Researcher: The target is a bacterial DUF1080 domain-containing protein, possibly just one domain of it, and the site is mostly loops, rich in tyrosine and lysine. Its sequence is: MELYSKSRIEGSFKGWTGRGTYELVNGQIWVQTNYKYKYSHSFQPLTQIWKNGSRFFLGVEGMKDKIEVRRTPTDYQSPHIN

The starting binder is an antibody Fv: VH: QVQLVESGGGVVQPGRSLRLSCAASGFTFSSYFMHWVRQTPDRGLEWVAIIRPDGAVTFYADSVKGRFTISRDNYKNTLYLQMNSLRAEDTAVYFCARANFDDDYEEYIDYWGQGTLVTVSS VL: DIQMTQSPSTLSASVGDRVTITCRASQSIDDELAWYQQKPGKAPKLLIYKASTLHTGVPSRFSGSGSGTEFTLTISGLQPDDFVTYYCLQSYQNLTFGQGTKVEIK

Folding the sequences together gives this model.
């Protein structure tokens, strides 16, 4: 698994909330593809997007686990830059 | 007394549709994530789907994606499973199940219904 | 997908015995494992969640342990009603059950 990008959650993070959508400060929006719910709370925690082949995984500061995600087409108008 | 009562099972031909219901009582239904889980003698227990308390987010096992739809009516305290394009492999006892969360907000299933049998055969 | 493997598939024992059932996960699931008991023709019933926390009303002869990839359910002093089937469930990501362990009277 290799690091794809780093960012932060936009605003308050409430864990794996079952909403399945995670907006990052870099403008990317990632959608959870596998089920997980686990409440947490922090403000703008650090994020890592990890890549393994064609699969992506979101890690968030303070969470022990990563979740599988895909990038939503609606966020590629603001690609990861810097 | 938490109660979950499934209904709507029966015998149907492949390719047909069936809708299951789960009547909930004894708890605040609208506050809980709800699952469908199915069981066969040869494959055991298999998770099917989950729905969030407000109904806005759903997840499905790969084996049923695109064919099954989980939904809920929080005014009627009822969980639903719409099963389309049924296949022989969908033959199972279907349980509805209530999710709960521990102090670390980690999930477990704490109550199950009695199940309803769906048989898909020619 | 996280796969759960239970062992043994079938276990023969006598009333009063101490027995141990094992579940192995294909990857770490931390402590997000639950144990269920299922009597023939009935729904599964929760015994243990978070690997080792006994659910309300469950007899203390049931205990669970483990974390990461290996988990055990122990029944100390088997009773007649305990000769049924047991399942583990991981809830770390999606939900996956073990294939079950049937406890039979010797």
């Amino acid at each position: 698994m290799e690091l794809y990008s780093k960012s932060r959650i936009e605003g308050s993070f409430k864990g794996w909330t079952g909403r399945g959508t995670y907006e990052l400060v870099n403008g990317q929006i990632w959608v959870q593809t596998n089920y997980k719910y686990k409440y947490s709370h922090s403000f703008q925690p650090l994020t890592q997007i990890w890549k393994n082949g064609s699969r992506f995984f979101l890690g968030v500061e303070g969470m022990k686990d990563k979740i599988e995600v895909r990038r939503t087409p609606t966020d590629y108008q603001s690609p990861h830059i810097n | 007394q938490v109660q979950l009562v499934e209904s709507g099972g029966g015998v149907v031909q492949p390719g047909r549709s069936l809708r299951l219901s789960c009547a909930a009582s004894g708890f605040t239904f609208s506050s809980y994530f709800m699952h469908w889980v199915r069981q066969t003698p040869d494959r055991g227990l298999e998770w099917v789907a989950i729905i969030r308390p407000d109904g806005a987010v759903t997840f499905y096992a790969d084996s049923v994606k695109g064919r099954f739809t989980i939904s809920r009516d929080n005014y009627k305290n009822t969980l639903y499973l719409q099963m389309n394009s049924l296949r022989a492999e969908d033959t199972a006892v279907y349980f509805c199940a209530r999710a709960n969360f521990d102090d670390d907000y980690e999930e477990y299933i704490d109550y199950w219904g009695q199940g309803t049998l769906v048989t898909v055969s020619s | 997908d996280i796969q759960m493997t239970q062992s043994p598939s079938t276990l023969s024992a006598s009333v009063g015995d101490r027995v141990t059932i094992t579940c192995r996960a294909s990857q770490s699931i931390d402590d997000e494992l639950a144990w269920y008991q299922q009597k023939p023709g009935k729904a599964p019933k929760l015994l243990i969640y978070k690997a080792s926390t006994l659910h309300t009303g469950v007899p203390s002869r049931f205990s669970g342990s483990g974390s990461g990839t290996e988990f055990t359910l122990t029944i100390s002093g088997l009773q007649p009603d305990d000769f049924v089937t047991y399942y583990c469930l991981q809830s770390y990501q999606n939900l996956t059950f073990g294939q079950g362990t049937k406890v039979e009277i010797k």

Modeller: Numbering runs sequentially along each chain, with binder residues marked heavy or light. All structures and effects of swaps here are inferred from computation, not measured. Each candidate is compared with the working design, the best so far.

Researcher: Is heavy Val57Thr/Tyr105Asp predicted to improve recognition of the target?

Modeller: No, predicted recognition worsens. In the starting design, heavy Val57 in CDR-H2 rests against target Gly18 and Arg19, and heavy Tyr105 in CDR-H3 against target Lys38 and Tyr39. Both become more polar, but the candidate has no reliable placement, so neither can be blamed individually.

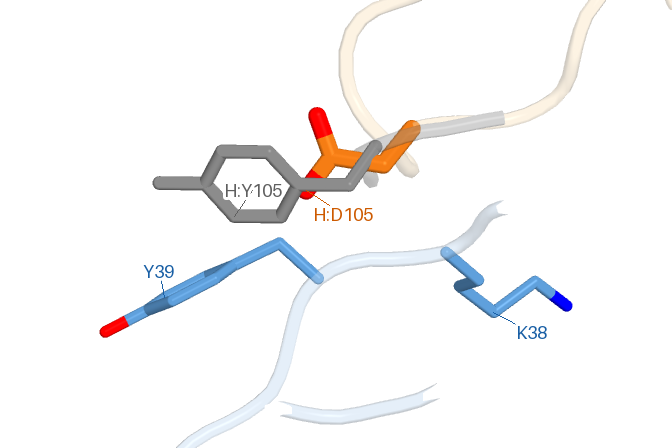
Heavy Tyr105Asp, with the old side chain gray, the new one orange, and target Lys38 and Tyr39 blue. Dashes in these pictures mark polar contacts in a single prediction; the description keeps to bonds found in a majority of the models.

Researcher: Should I expect heavy Phe33Leu/Ile50Lys with light Glu32Met to leave binding intact, or change it?

Modeller: Expect a change for the worse. Heavy Phe33 touches target Tyr37, heavy Ile50 touches target Tyr35, and light Glu32 forms a salt bridge with target Lys36. The new contacts are uncertain, but losing a ring, putting charge at a hydrophobic contact and breaking the bridge could each hurt.

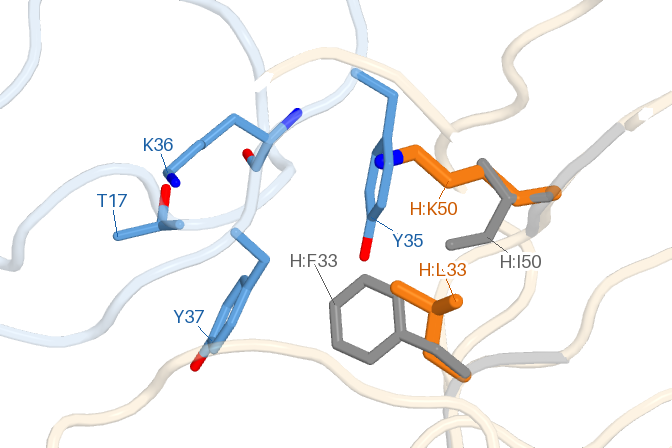
Heavy Phe33Leu/Ile50Lys, laid onto the earlier pose, near target Tyr35 and Tyr37.

Researcher: Does light Gln93Ile compromise predicted recognition?

Modeller: Yes, it is predicted to suffer. Light Gln93 in CDR-L3 lies against target Asn34. Branched, nonpolar isoleucine may suit that polar neighbour poorly, though no dependable pose emerges to show it.

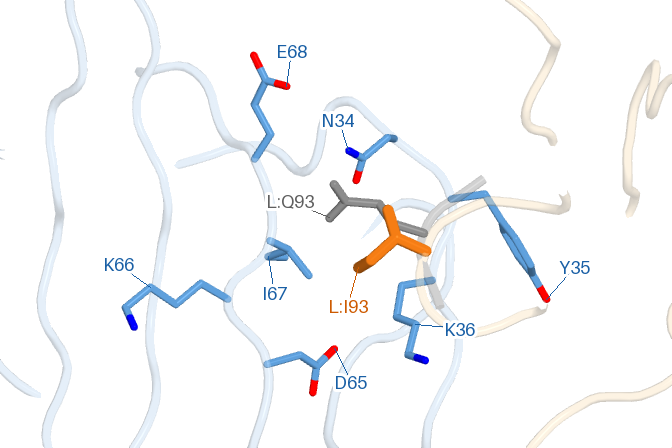
Light Gln93Ile near target Asn34 and Tyr35.

Researcher: Up, down or flat: predicted binding after heavy Phe59Ile/Tyr105Trp?

Modeller: Down in the prediction, with the docking unresolved. The ring of heavy Phe59 spans target Gln32 through Tyr35, a stretch isoleucine may cover less well. The bulkier heavy Trp105 could also contribute.

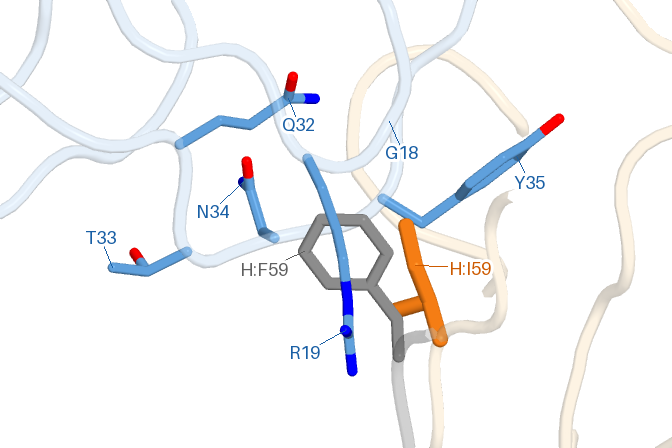
Heavy Phe59Ile beside target Gln32 through Tyr35.

Researcher: Does heavy Phe33Leu/Phe59Leu/Tyr105Gly leave modelled binding unchanged?

Modeller: No, modelled binding goes down, and the fit is uncertain. This strips away rings touching target Tyr37, Gln32 through Tyr35, and Lys38 and Tyr39. Leucine stays hydrophobic but lacks a flat face, and glycine has no side chain to offer.

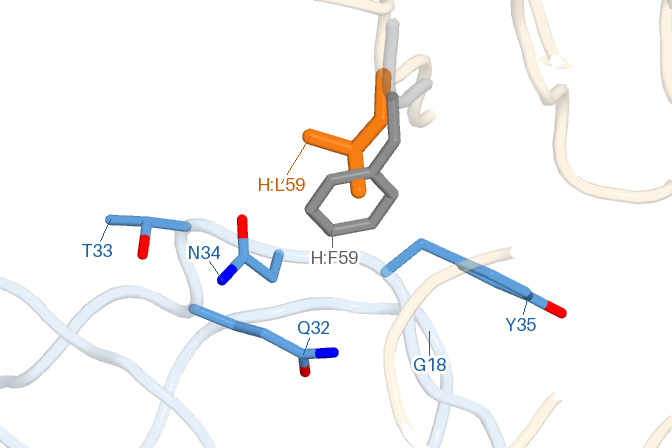
Heavy Phe59Leu, laid onto the earlier pose, beside target Gln32 through Tyr35.

Researcher: Is heavy Phe33Ile/Tyr105Ile likely to make the binder stickier?

Modeller: No, it is predicted to be less sticky, without a settled pose. Branched side chains replace the rings against target Tyr37 through Tyr39, so hydrophobicity alone seems insufficient for at least one of these positions.

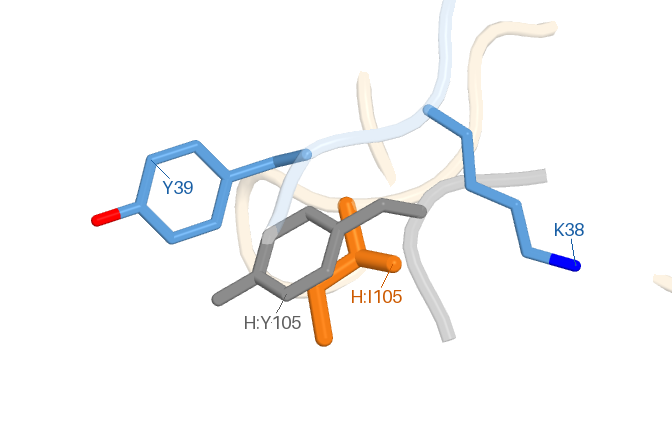
Heavy Tyr105Ile near target Lys38 and Tyr39.

Researcher: Does heavy Arg52Phe/Tyr105Asp confer better predicted recognition?

Modeller: No, predicted recognition is about the same. Heavy Arg52 in CDR-H2 sits near target Arg19, positive against positive. Phenylalanine removes that pairing and meets target Thr17, Gly18, Tyr35 and Tyr37. However, heavy Asp105 only grazes the target and heavy Phe59 loses target Thr33, so gains and losses may cancel. The starting design stays.

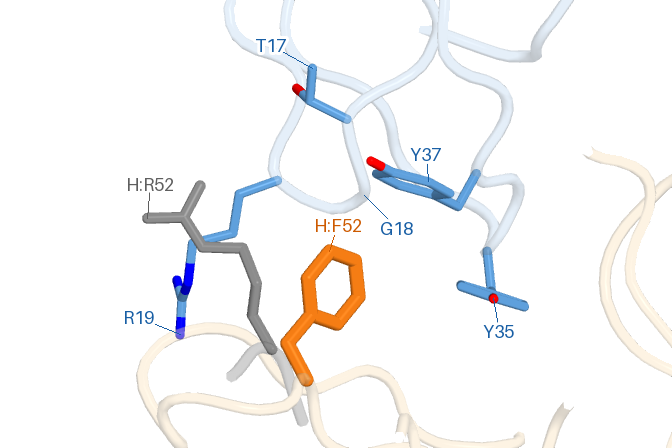
Heavy Arg52Phe with target Arg19, Tyr35 and Tyr37.

Researcher: Should I expect heavy Arg52Tyr with light Gln93Asn to leave binding intact, or change it?

Modeller: Expect a change for the better. Heavy Tyr52 sheds the like-charge pairing and settles against target Gly18, Tyr35 and Tyr37, while the shorter light Asn93 only brushes target Asn34 and nearby residues. The new ring is a plausible cause, though it isn't isolated. Both swaps enter the working design.

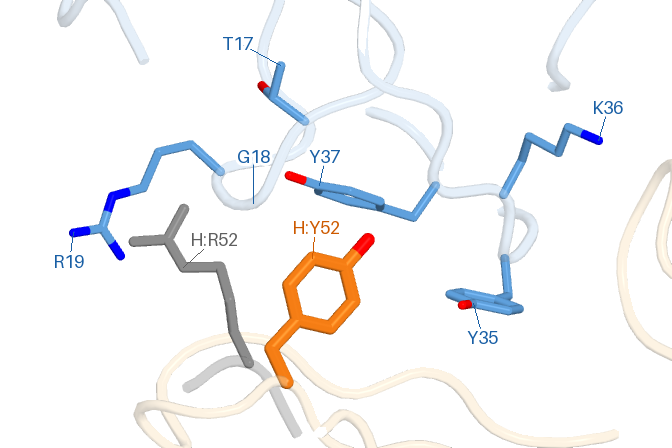
Heavy Arg52Tyr with target Gly18, Tyr35 and Tyr37.

Researcher: Does heavy His35Val with light Asn93Leu/Asn94Tyr compromise predicted recognition?

Modeller: Yes, predicted recognition falls sharply, leaving no trustworthy pose. Heavy His35 and light Asn93 only skim the target, but light Asn94 nestles against target Asn34 and hydrogen-bonds to the backbone of target Tyr35. A bulky tyrosine might disrupt that close fit, although the other swaps may matter too.

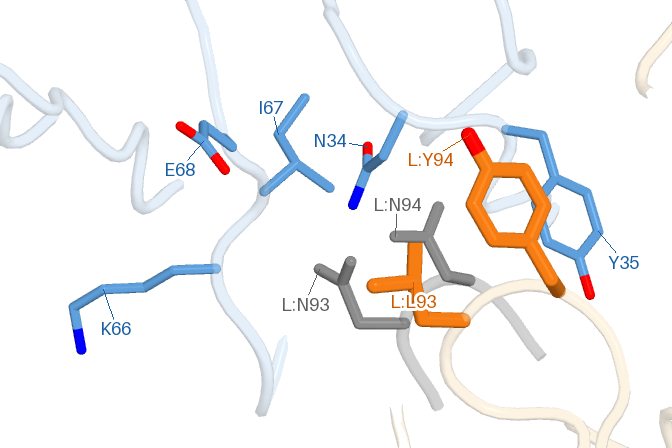
Light Asn93Leu/Asn94Tyr near target Asn34 and Tyr35.

Researcher: Up, down or flat: predicted binding after heavy Val57Thr alone?

Modeller: Down, as modelled. Heavy Val57 touches target Gly18, whereas threonine, similar in shape but bearing a hydroxyl, holds no lasting contact here. Heavy Phe59 picks up target Gly18 and loses Gln32. Those shifts may explain the cost in this setting.

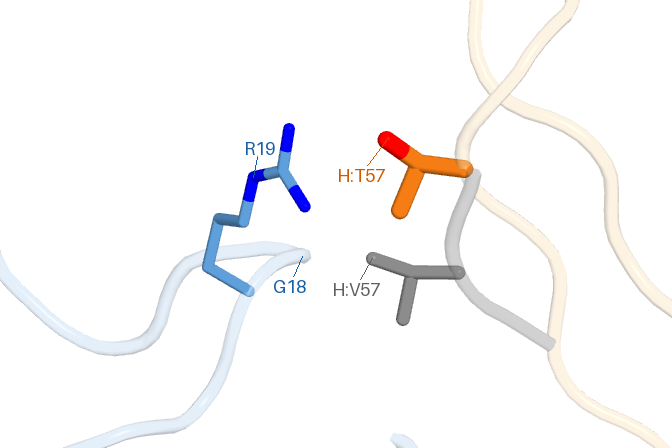
Heavy Val57Thr near target Gly18 and Arg19.

Researcher: Does heavy Phe33Tyr/Phe101His leave modelled binding unchanged?

Modeller: No, modelled binding drops steeply. These phenylalanines, in CDR-H1 and CDR-H3, both press against target Tyr37. The replacements are still rings but more polar, which may suit that contact poorly. The candidate's placement is too uncertain to say more.

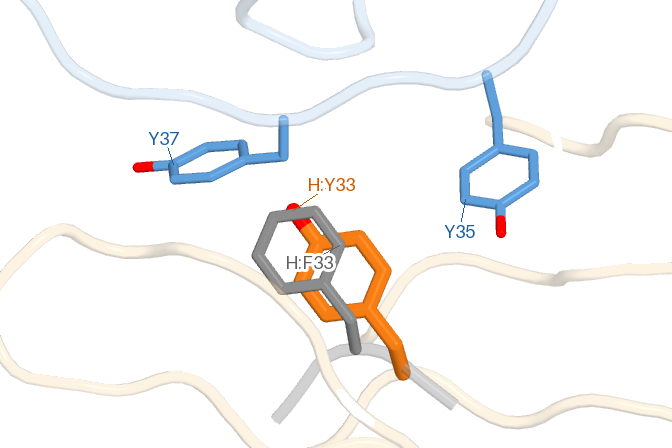
Heavy Phe33Tyr near target Tyr35 and Tyr37.

Researcher: Is light Tyr92Asn likely to make the binder stickier?

Modeller: Yes, it is predicted to be stickier. Light Tyr92 in CDR-L3 leans on target Asp65 and hydrogen-bonds to its backbone. Asparagine hydrogen-bonds to the Asp65 side chain instead and keeps the backbone bond to target Lys36. A small amide probably suits that carboxylate better than a ring does. This joins the working design.

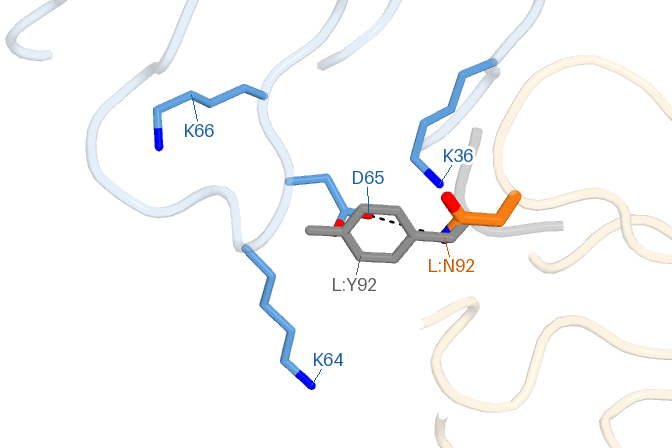
Light Tyr92Asn with target Lys36 and Asp65.

Researcher: Does heavy Tyr105Asp/Glu106Tyr improve predicted recognition?

Modeller: No, the prediction is essentially unaffected. Heavy Asp105 trades ring contact with target Tyr39 for a hydrogen bond to its backbone, and heavy Tyr106 gives up the glutamate's salt bridge with target Lys38. Light Asn94 gains a hydrogen bond to target Asn34, while light Asn92 loses its bond to Asp65. The exchanges may balance, and the pair isn't adopted.

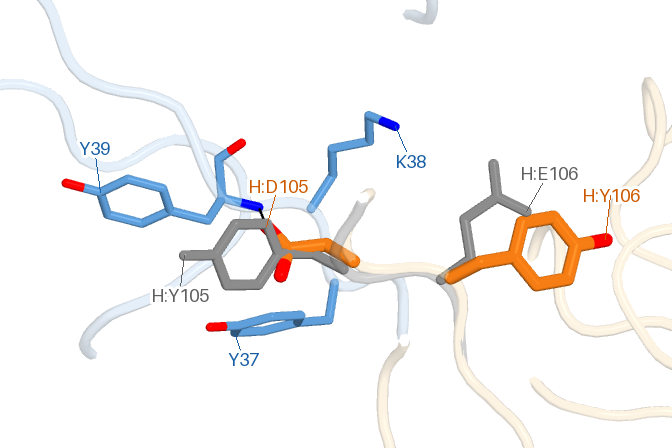
Heavy Tyr105Asp/Glu106Tyr near target Lys38 and Tyr39.

Researcher: Should I expect heavy Asp54Asn/Val57Thr to leave binding intact, or change it?

Modeller: Expect it to stay about intact. Heavy position 54 has no steady target contact either way. Heavy Thr57 keeps the contact valine now makes with target Arg19 and adds a hydrogen bond to the backbone of Gly18, without a net gain. The working design stands.

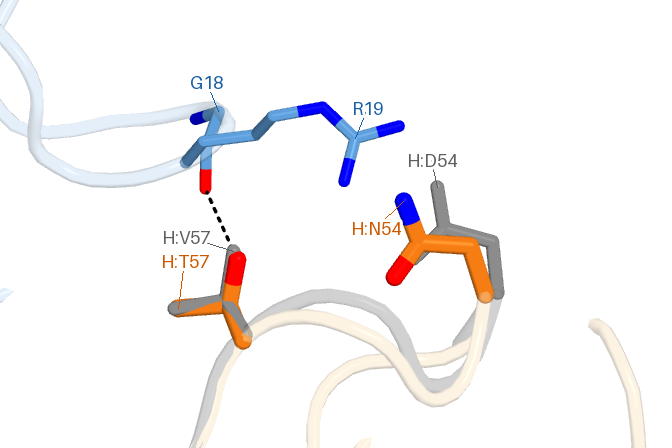
Heavy Asp54Asn/Val57Thr near target Gly18 and Arg19.

Researcher: Does heavy Ile50Leu/Tyr52Arg/Tyr105Leu compromise predicted recognition?

Modeller: Yes, the predicted loss is large, and no convincing pose remains. Arginine removes the ring against target Tyr35 and Tyr37 and could restore repulsion with Arg19. The leucines also reshape contacts with target Tyr35 and Tyr39, so the blame may be shared.

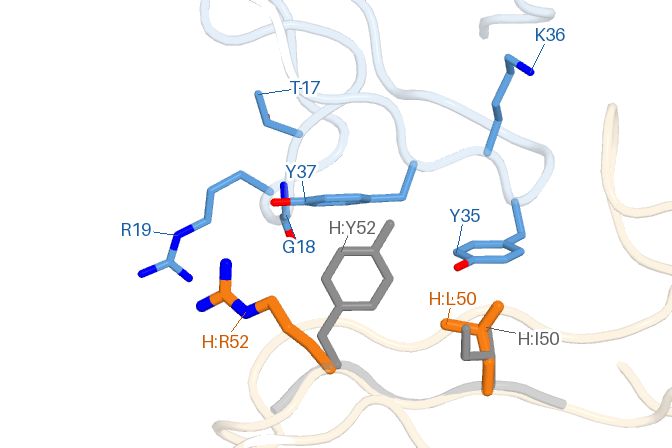
Heavy Ile50Leu/Tyr52Arg, laid onto the earlier pose, near target Arg19, Tyr35 and Tyr37.

Researcher: Up, down or flat: predicted binding after heavy Tyr105Asp/Glu106Tyr with light Ser91Leu?

Modeller: Up in the prediction. Heavy Asp105 only skims target Tyr39, and the salt bridge to target Lys38 is lost. The heavy pair alone is neutral, which points to light Leu91 in this combination. Like serine, it makes no steady target contact, so any help is presumably indirect, perhaps through the shape of CDR-L3. All three swaps are kept.

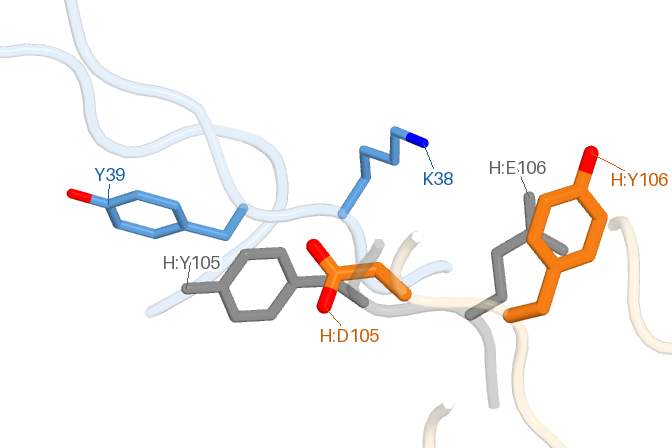
Heavy Tyr105Asp/Glu106Tyr beside target Lys38 and Tyr39.

Researcher: Does heavy Pro53Ser/Val57Thr leave modelled binding unchanged?

Modeller: No, modelled binding goes up. Heavy Thr57 touches target Arg19 as valine does, and neither residue at heavy 53 holds a contact, so the contacts don't explain it. Removing proline may let CDR-H2 adjust, and threonine's value appears to depend on context. Both enter the working design.

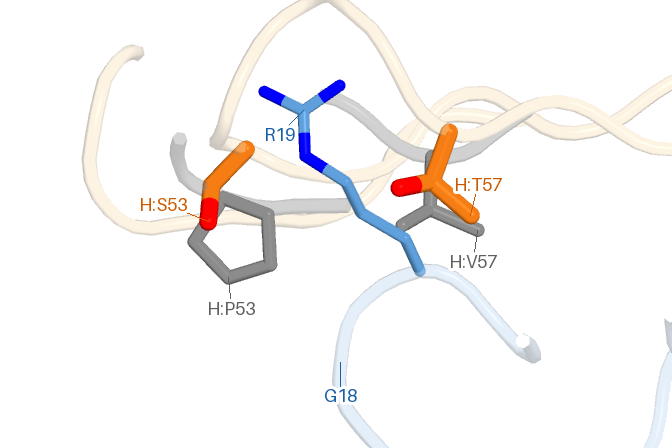
Heavy Pro53Ser/Val57Thr near target Gly18 and Arg19.

Researcher: Is heavy Tyr52Ile/Glu107Lys with light His55Gln likely to make the binder stickier?

Modeller: No, it is predicted to be far less sticky. Heavy Ile52 touches target Gly18 and Arg19 rather than Tyr35 and Tyr37. Heavy Glu107 in CDR-H3 rests against and hydrogen-bonds to target Tyr35, whereas lysine bonds to the backbone of Tyr37. Heavy Trp47 also loses target Tyr35, though heavy Phe33 gains it, and heavy Asp104 loses its backbone bond to target Lys38. Light position 55 holds no contact either way. A disrupted pocket around target Tyr35 is the likely cause.

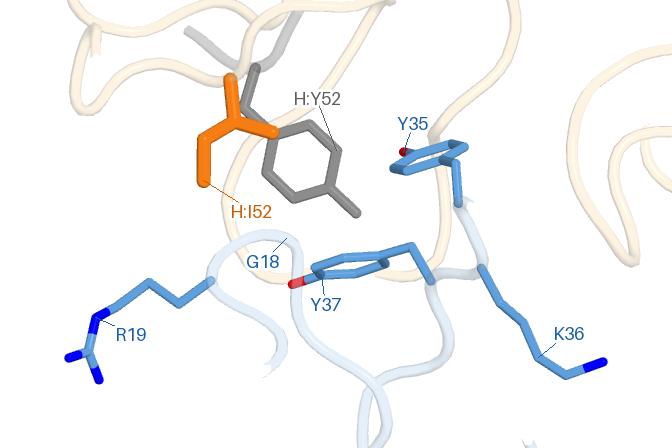
Heavy Tyr52Ile with target Gly18, Arg19, Tyr35 and Tyr37.

Researcher: Which design comes out best overall?

Modeller: The one carrying heavy Arg52Tyr/Pro53Ser/Val57Thr/Tyr105Asp/Glu106Tyr and light Ser91Leu/Tyr92Asn/Gln93Asn. It is predicted to bind far better than the start, with a confidently modelled interface. Its sequence is: VH: QVQLVESGGGVVQPGRSLRLSCAASGFTFSSYFMHWVRQTPDRGLEWVAIIYSDGATTFYADSVKGRFTISRDNYKNTLYLQMNSLRAEDTAVYFCARANFDDDDYEYIDYWGQGTLVTVSS VL: DIQMTQSPSTLSASVGDRVTITCRASQSIDDELAWYQQKPGKAPKLLIYKASTLHTGVPSRFSGSGSGTEFTLTISGLQPDDFVTYYCLQLNNNLTFGQGTKVEIK

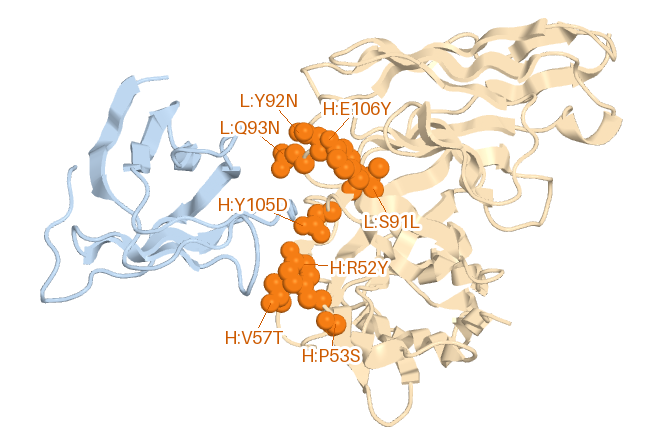
The final complex, with the target pale blue, the binder pale orange, and side chains that differ from the start as orange spheres.

Researcher: What does this target want from a binder?

Modeller: The predictions favor a largely aromatic, hydrophobic cradle for target Tyr35 and Tyr37. Heavy Trp47, Ile50, Phe59 and light Leu95 surround Tyr35, with heavy Glu107 supplying a hydrogen bond. Heavy Phe33 and Phe101 meet Tyr37, and heavy Tyr52 bridges both tyrosines.

Along the light chain, they favor small polar residues: Asn94 against target Asn34 and the Tyr35 backbone, Asn92 bonding to target Asp65, and Asp30 pairing with target Lys64. Heavy 105 and 106 can give up their original ring and salt bridge, while heavy 57 depends on its surroundings.

Most losses involve several swaps, so the cautions are tentative. The predictions argue against positive charge at heavy 50, 52 or 107, against replacing the phenylalanines at heavy 33, 59 and 101, and against large hydrophobic side chains at light 92 through 94.